# Mutating a minibinder against a PRC-barrel protein

A phenylalanine near the target's N-terminus stood out in this site, surrounded by side chains from a strand, a loop and a helix of the starting binder. Nearby lay a strand bearing acidic residues and a cysteine-containing loop. The target was a PRC-barrel domain-containing protein from Bacillota, possibly a single domain of it, and the binder was a 70-residue miniprotein.

Target sequence: MQFCEFCEKEVISVRDCRKLGNVYDMEFDACSGCICKLIVREHSGLLGFLCCGEETTVPYSKIKQIGSDIILVDL

Starting binder: SNHLPPKVRLPKKIKSVREAQARKRFVQAVVDFLEAKLAADDDDDDAEMRMRISLMKSYIRMLERIIANN

Computed backbone of the complex, before any changes:
């Protein structure tokens, strides 16, 4: 899987079916190679320009599914 | 004894060629370590590890393009 393809996926909350945004950063455990968390940044329309869109940290344990176009998270 | 930093970050946005070079060296060291670990381990559940390594290698290629274009 290409890094750019991963970042193009939309992150969606299963709790309220809201779009949380796209992956902006991710953290790996260097020793195990496991994903620790994703940092998801909303590309919100009005405030995304100057106020830096909201950032959501998604622990790996909260990732429910990584699909072709969507990452489902339990937040 | 192995003394890699415990965490590695892969931010999408890279601010400078200097940052790209530094991050490439760090992520490459992590990839080299994980590949050596994978080669030494006969475990048959390596598919996710290979996918994670592939993701990191793709990230390195992105950094190389940033470096080459400046």
């Amino acid at each position: 899987m290409q890094f750019c393809e991963f970042c193009e996926k939309e992150v969606i909350s299963v709790r309220d079916c809201r779009k949380l945004g796209n992956v902006y950063d991710m953290e790996f455990d260097a020793c195990s190679g496991c994903i620790c968390k994703l940092i998801v940044r909303e590309h919100s329309g009005l405030l995304g320009f100057l106020c830096c869109g909201e950032e959501t940290t998604v622990p790996y344990s909260k990732i429910k599914q990584i699909g072709s176009d969507i990452i489902l998270v339990d937040l | 004894s192995n003394h890699l930093p415990p965490k590695v970050r892969l931010p999408k946005k890279i601010k400078s060629v200097r940052e790209a070079q530094a991050r490439k060296r760090f992520v490459q060291a992590v990839v080299d370590f994980l590949e050596a670990k994978l080669a030494a381990d006969d475990d048959d559940d390596d598919a996710e590890m290979r996918m994670r390594i592939s993701l990191m290698k793709s990230y390195i290629r992105m950094l190389e393009r940033i470096i080459a274009n400046n």

All structures and effects on binding were computed, and none was measured.

The binder's strand, residues 7–11, paired with the target's Tyr24–Phe28 stretch. Its first helix met the target's Ala30–Gly33 loop, and its second helix lay over the target's Phe28 and that prominent phenylalanine, Phe3. Each trial mutated the binder, beginning from the best design so far.

## Trial 1: Leu10→Val

Leu10, in the binder's strand, rested against target Phe3, Met26 and Phe28 and formed main-chain hydrogen bonds with Asp25 and Met26. Once valine was in the sequence, predicted affinity was far lower, and no reliable bound arrangement emerged. Valine suits strands but is shorter, so it probably could not fill this hydrophobic patch. Leucine stayed.

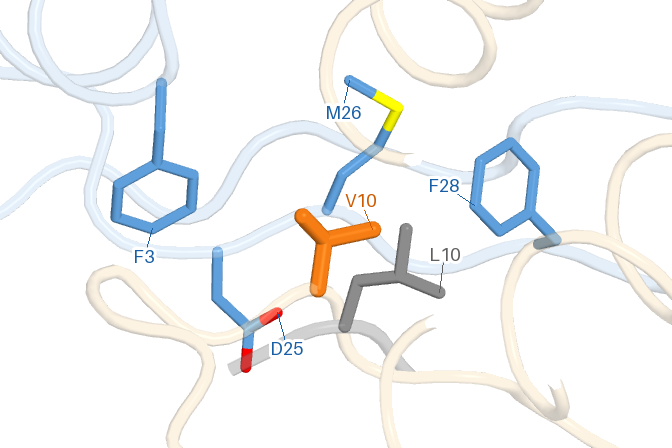
Leu10→Val beside target Phe3, Asp25, Met26 and Phe28, with the old side chain gray, the new one orange and target residues blue. Here and below, any dashes link polar atoms that lie close in one sampled model; the text follows the consensus of the predictions, so the two can differ.

## Trial 2: Lys12→Glu + Lys13→Arg + Arg61→Ile

Lys12, just past the strand, lay against target Phe3, Cys7 and Tyr24, sharing a backbone hydrogen bond with the tyrosine. Lys13 also touched Tyr24, while Arg61 in the second helix hydrogen-bonded to target Gln2. The predicted consequence for complex formation was a large loss. The variant could not be placed with confidence and was dropped. Glutamate may have been a poor substitute for lysine's long aliphatic stem, though no mutation was tested separately.

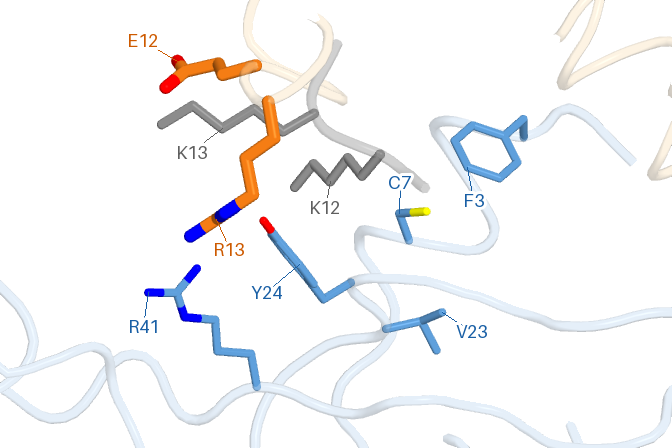
Lys12→Glu + Lys13→Arg, overlaid on the earlier design's pose, near target Phe3, Cys7 and Tyr24.

## Trial 3: Val8→Met + Lys12→Trp

Val8 touched target Phe28 and paired with its backbone, and Lys12 sat among target Phe3, Cys7 and Tyr24. After these mutations, the binder was predicted to hold the target far more loosely than the best design so far, with no dependable pose. Methionine favors strands less than valine does, and tryptophan may have been too bulky. Either could have unsettled the pairing, and neither was kept.

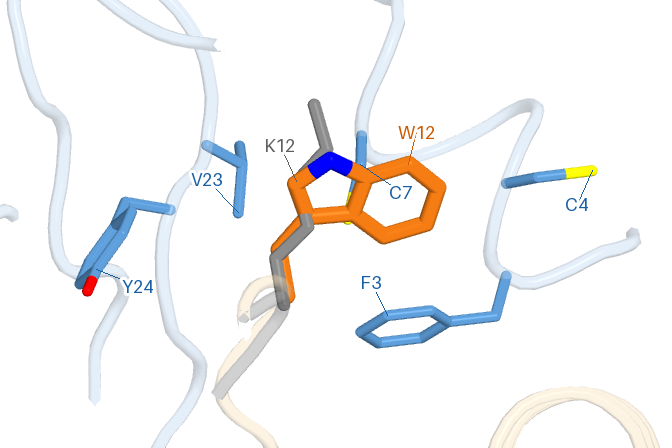
Lys12→Trp near target Phe3, Cys7 and Tyr24.

## Trial 4: Pro11→Lys + Lys12→Leu + Lys13→Leu

Pro11 touched target Asp25 at the end of the binder's strand, and both following lysines leaned on target Tyr24. As a variant of the best design so far, this was a much weaker predicted binder, and it was discarded. Its position on the target was uncertain. Removing proline's rigidity while adding hydrophobic residues might have reshaped the strand's exit.

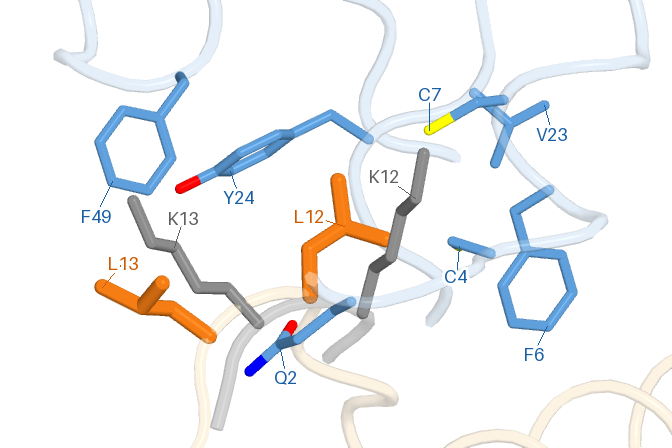
Lys12→Leu + Lys13→Leu near target Phe6, Cys7 and Tyr24.

## Trial 5: Phe33→His

Phe33, in the binder's first helix, rested on target Cys31. Modelled in its place, histidine appeared to enhance binding. It kept that contact and added a hydrogen bond to the Cys31 backbone, while binder Arg9 settled against target Asp25. A ring with polar nitrogens plausibly suited the loop's exposed main chain in this setting. This became the best design so far.

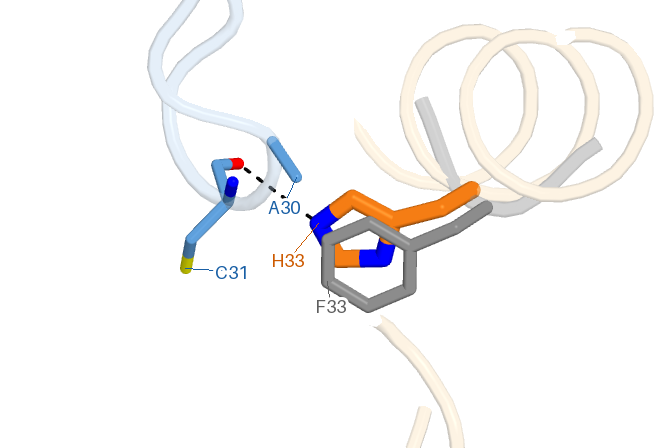
Phe33→His beside target Ala30 and Cys31.

## Trial 6: Arg9→Glu

Arg9, in the binder's strand, formed salt bridges with target Asp25 and Glu27, although it also lay near the positively charged target Lys37. Once glutamate replaced it, computed affinity fell steeply and the complex was poorly defined. The mutation probably turned attraction to the acidic pair into repulsion, outweighing any benefit from Lys37. Arginine was retained.

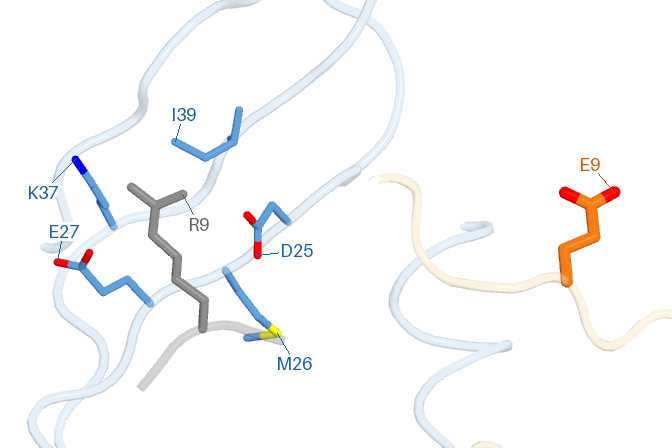
Arg9→Glu, overlaid on the earlier design's pose, near target Asp25, Glu27 and Lys37.

## Trial 7: Arg9→His + Ser58→His + Arg61→Ser

Arg9 bridged the target's acidic pair. In the second helix, Ser58 nestled against target Gln2 and Phe3, hydrogen-bonding to the glutamine and the Phe3 backbone, and Arg61 also bonded to Gln2. For complex formation, the prediction was a heavy loss, without a trustworthy pose. Histidine, mostly uncharged, would replace the salt bridges poorly and might crowd the serine's space. The effects could not be separated, and the set was dropped.

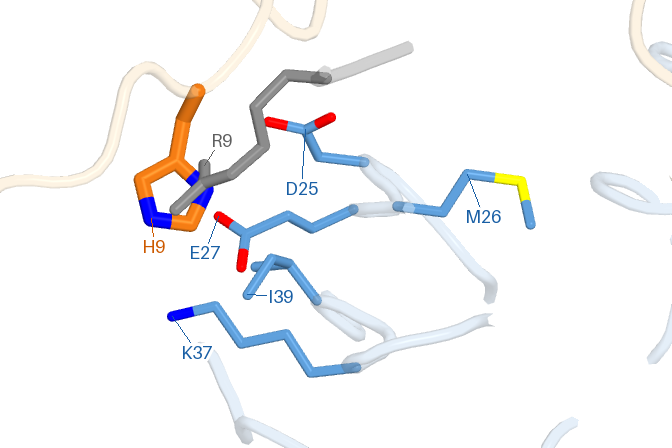
Arg9→His, overlaid on the earlier design's pose, near target Asp25, Glu27 and Lys37.

## Trial 8: Leu55→Tyr + Ser58→Tyr

Leu55, in the second helix, contacted target Phe3, Phe6 and Met26, and Ser58 sat a turn away against target Gln2 and Phe3. After both became tyrosine, the modelled grip was far looser than that of the best design so far. No convincing complex formed, perhaps because the large rings held the helix away from the target. The original residues stayed.

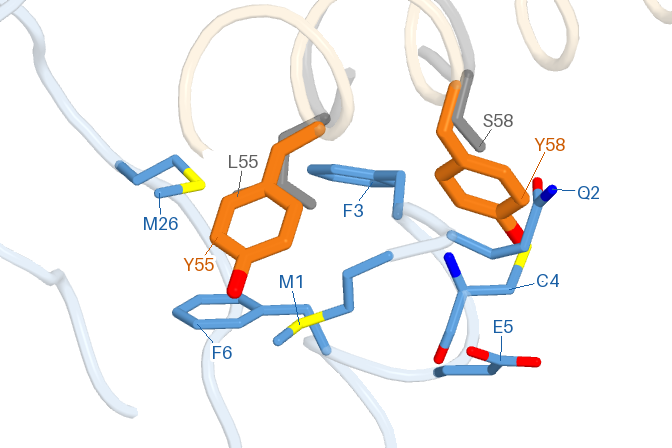
Leu55→Tyr + Ser58→Tyr, overlaid on the earlier design's pose, near target Gln2, Phe3, Phe6 and Met26.

## Trial 9: Arg9→Ile + Leu10→Lys + His33→Val

Arg9 engaged the target's acidic pair, Leu10 filled its hydrophobic patch, and His33 hydrogen-bonded to its Cys31 backbone. This variant was predicted to be a far weaker binder, had no settled pose and was rejected. It removed a charge facing acids, put one among nonpolar residues and gave up a polar ring, any of which could have contributed.

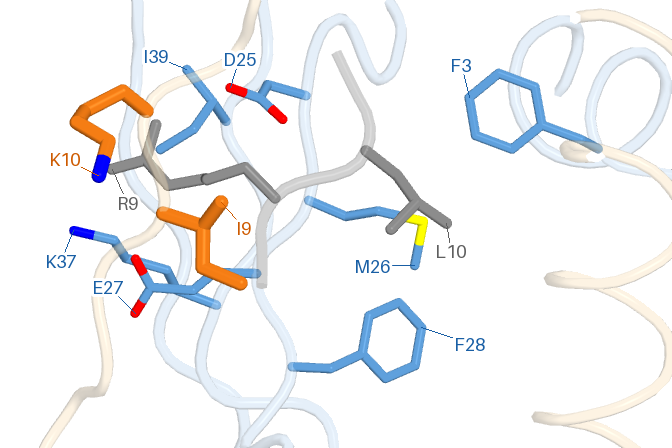
Arg9→Ile + Leu10→Lys, overlaid on the earlier design's pose, near target Phe3, Asp25, Met26, Glu27 and Phe28.

## Trial 10: Lys12→Ile + His33→Leu

Lys12 touched target Phe3, Cys7 and Tyr24, and His33 met target Cys31. The modelled pair appeared to impair binding severely and was not kept. Ile12 preserved the lysine's contacts, while Leu33 still touched Cys31 but lost the hydrogen bond. Binder Leu55 traded target Phe3 for Met1, and binder Arg61 let go of Gln2. These modest shifts did not explain so large a decline.

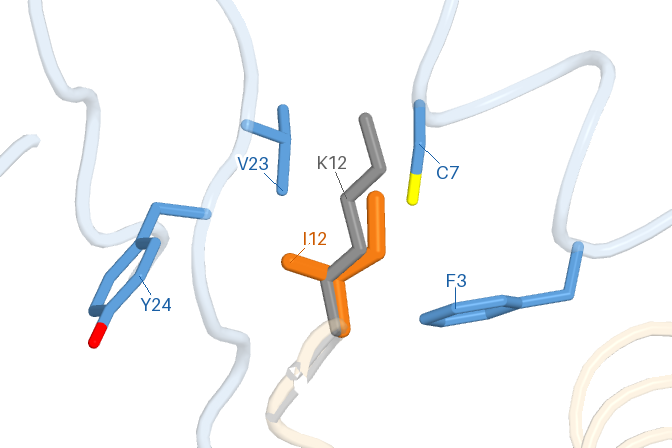
Lys12→Ile beside target Phe3, Cys7 and Tyr24.

## Trial 11: Arg9→Glu + Leu34→Val + Lys37→Ala

Arg9 paired with target Asp25 and Glu27. In the first helix, Leu34 lay on target Gly33, and binder Lys37 only grazed target Cys31 and Ser32. Once all three mutations were in, predicted affinity was much lower and the pose unresolved, so the variant was dropped. Arg9→Glu had done as much alone, leaving little to learn about the helix mutations.

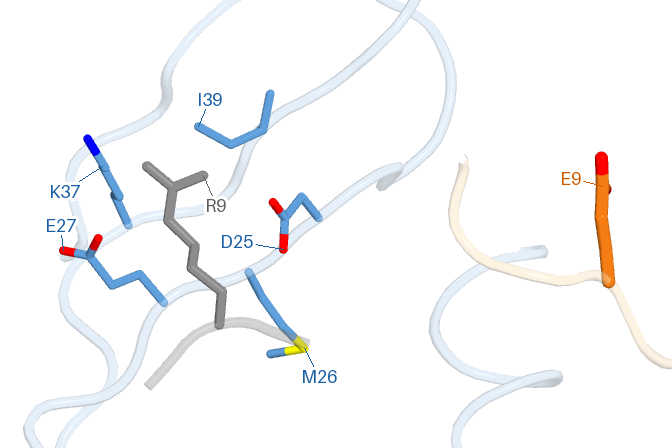
Arg9→Glu, overlaid on the earlier design's pose, with target Asp25, Glu27, Lys37 and Ile39.

## Trial 12: Pro6→Lys + Leu55→Met

Pro6, just before the strand, shared a backbone hydrogen bond with target Ala30, and Leu55 touched target Phe3, Phe6 and Met26. The computed consequence for complex formation was essentially no difference. Both replacements kept those contacts, though binder Ser58 lost its bond to target Gln2. A main-chain bond need not depend on the side chain, and flexible methionine probably filled leucine's space. With no gain, neither was adopted.

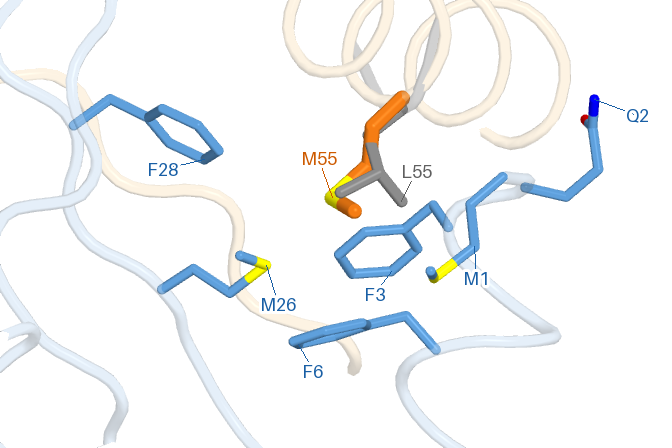
Leu55→Met among target Phe3, Phe6, Met26 and Phe28.

## Trial 13: Arg61→Met

Arg61 reached from the second helix to hydrogen-bond with target Gln2. After the mutation, the binder was expected to hold on about as tightly as the best design so far. Met61 made no lasting target contact, so the bond seemed dispensable, and losing it was unlikely to explain the declines in trials 2, 7 and 10. Arginine remained.

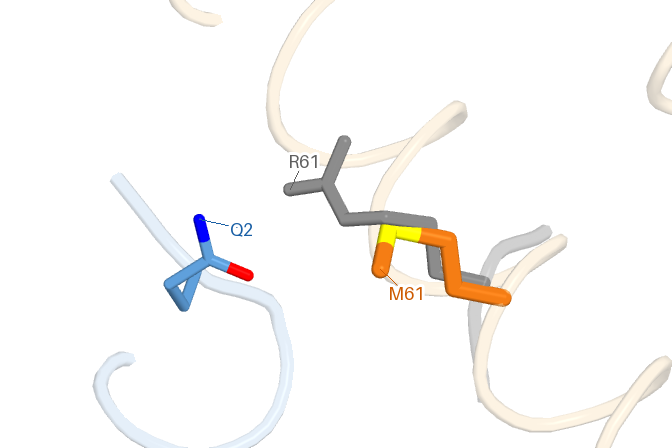
Arg61→Met near target Gln2.

## Trial 14: His33→Phe + Arg52→Gly

His33 touched and hydrogen-bonded to target Cys31, while Arg52, in the second helix, lay against target Phe28 and Cys34. This variant was a stronger predicted binder and became the best design so far.

Phe33 kept the Cys31 contact without the bond, and Gly52 only skimmed target Phe28 and Gly33. Binder Glu48 now reached target Cys34 and Tyr60, and binder Leu34 reached target Ser32, although binder Leu55 left Phe3. Removing a long, charged side chain may have let the helix settle closer, despite glycine's usual cost to helices. This trial alone could not assign the credit.

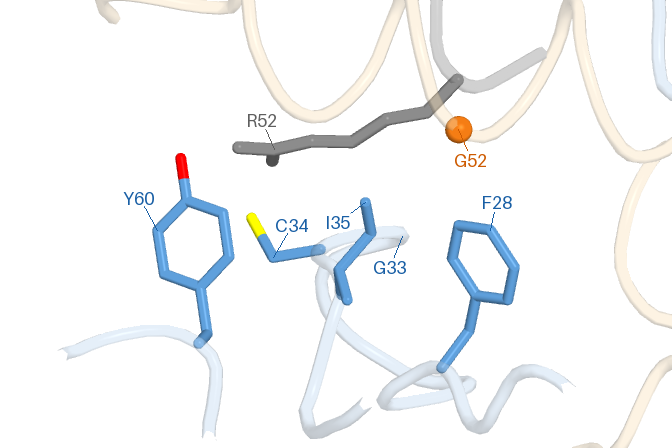
Arg52→Gly near target Phe28, Gly33, Cys34 and Tyr60.

## Trial 15: Lys7→Ile + Arg9→Tyr + Met51→Val

In the strand, Lys7 touched target Glu27 and Cys36, and Arg9 bridged target Asp25 and Glu27. Met51, in the second helix, touched target Ile35. Modelled together, the mutations appeared to impair binding greatly and were discarded.

Ile7 and Tyr9 contacted only Glu27, the salt bridges vanished, and Val51 had no stable partner. Binder Val8, Lys12 and Leu34 also lost contacts, while binder Met62 gained target Cys4. Stripping positive charge from beside the acidic pair was a likely contributor, consistent with every other Arg9 replacement.

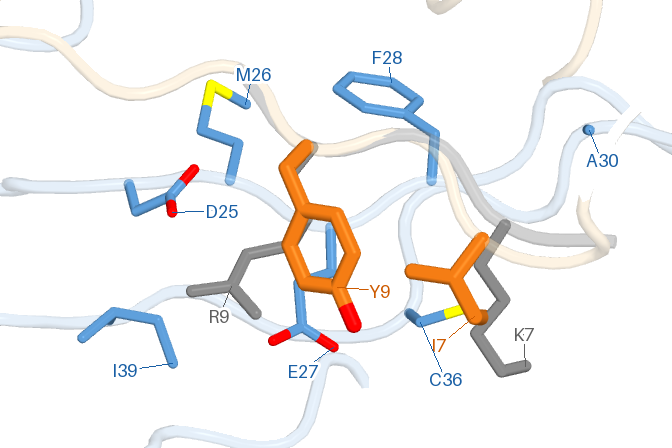
Lys7→Ile + Arg9→Tyr near target Asp25, Glu27 and Cys36.

## Trial 16: Phe33→His

Phe33 again rested on target Cys31, now in a binder carrying Gly52. Once histidine was back, predicted affinity was about unchanged, and phenylalanine stayed. His33 merely brushed target Ala30 and Cys31 without its earlier hydrogen bond, and binder Arg9 lay less closely against target Asp25. Histidine's advantage thus seemed to depend on its surroundings. Because either ring served equally here, the gain in trial 14 most likely came from Arg52→Gly.

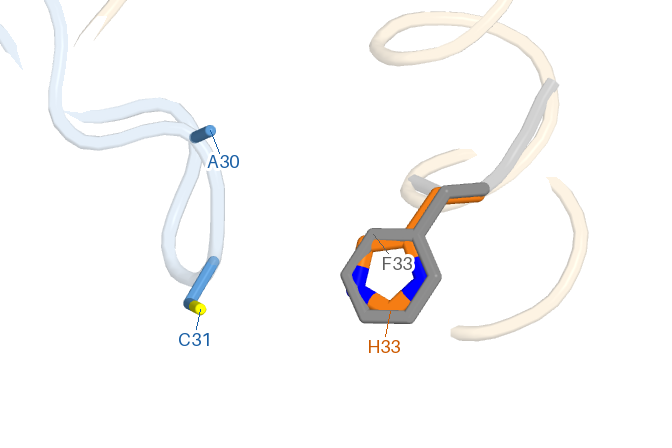
Phe33→His near target Ala30 and Cys31.

## Trial 17: Phe26→Arg + Ala29→Leu + Tyr59→Phe

Binder Phe26 and Ala29, in the first helix, had no consistent target contact, while Tyr59 in the second helix touched target Phe3. The predicted result for complex formation was a gain, and all three mutations were carried forward.

Arg26 and Leu29 stayed clear of the target, and Phe59 still met Phe3. Binder Leu4 gained target Ala30, while Val8, Pro11 and Lys12 gave up close contact with target Phe28, Asp25 and Phe3, respectively. The contacts did not explain the improvement. Shedding a hydroxyl in nonpolar surroundings or stabilizing the binder's fold might have helped, but neither was isolated.

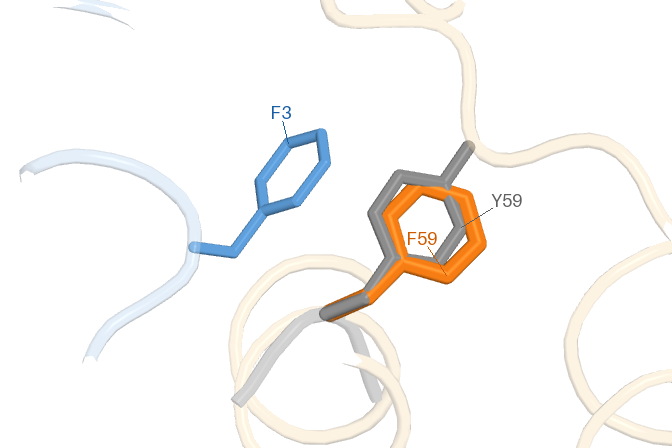
Tyr59→Phe beside target Phe3.

## Trial 18: Val8→Ser

Val8 now met the target only through a backbone hydrogen bond with Phe28. After serine replaced it, the binder was predicted to hold on far more loosely than the best design so far, and no credible pose was found. Serine could make the same bond in principle, so valine's branched, nonpolar side chain probably helped keep the strand in shape. Valine was kept.

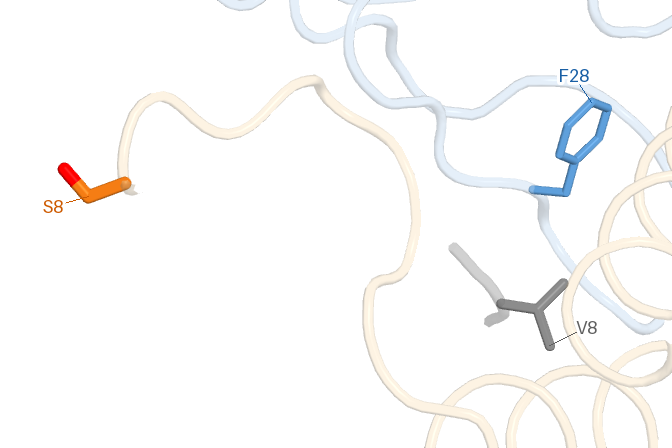
Val8→Ser, overlaid on the earlier design's pose, beside target Phe28.

## The resulting design

The best design overall came from trial 17 and differed from the start by Phe26→Arg + Ala29→Leu + Arg52→Gly + Tyr59→Phe. It was predicted to bind far better than the starting binder, with a confidently modelled interface.

Final binder: SNHLPPKVRLPKKIKSVREAQARKRRVQLVVDFLEAKLAADDDDDDAEMRMGISLMKSFIRMLERIIANN

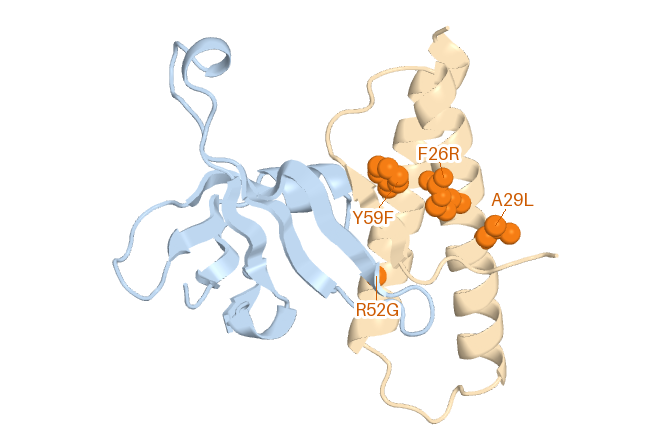
The whole final complex, with the target pale blue, the binder pale orange and side chains that differ from the start as orange spheres.

## What this target wants from a binder

The predictions favored a well-formed binder strand paired with the target's Tyr24–Phe28 stretch. That meant strand-friendly valine at position 8, arginine at 9 facing target Asp25 and Glu27, and leucine at 10 reaching target Phe3 and Phe28. Serine, glutamate and valine at those respective positions each sharply weakened predicted binding alone. Binder Lys12 against target Tyr24 also looked worth keeping, though it was only replaced in combinations.

Around target Phe3 and Phe6, the models favored leucine or methionine at binder position 55, a small hydrogen-bonding serine at 58 and an aromatic ring at 59. Variants with rings at 58 fared badly, always alongside other mutations. Glycine was preferred to arginine at binder position 52, and either phenylalanine or histidine served at 33 against target Cys31. Binder positions 6 and 61 appeared tolerant.

The predictions argued chiefly against disturbing the strand, removing positive charge beside the target's acidic pair, and crowding the second helix where it met the target.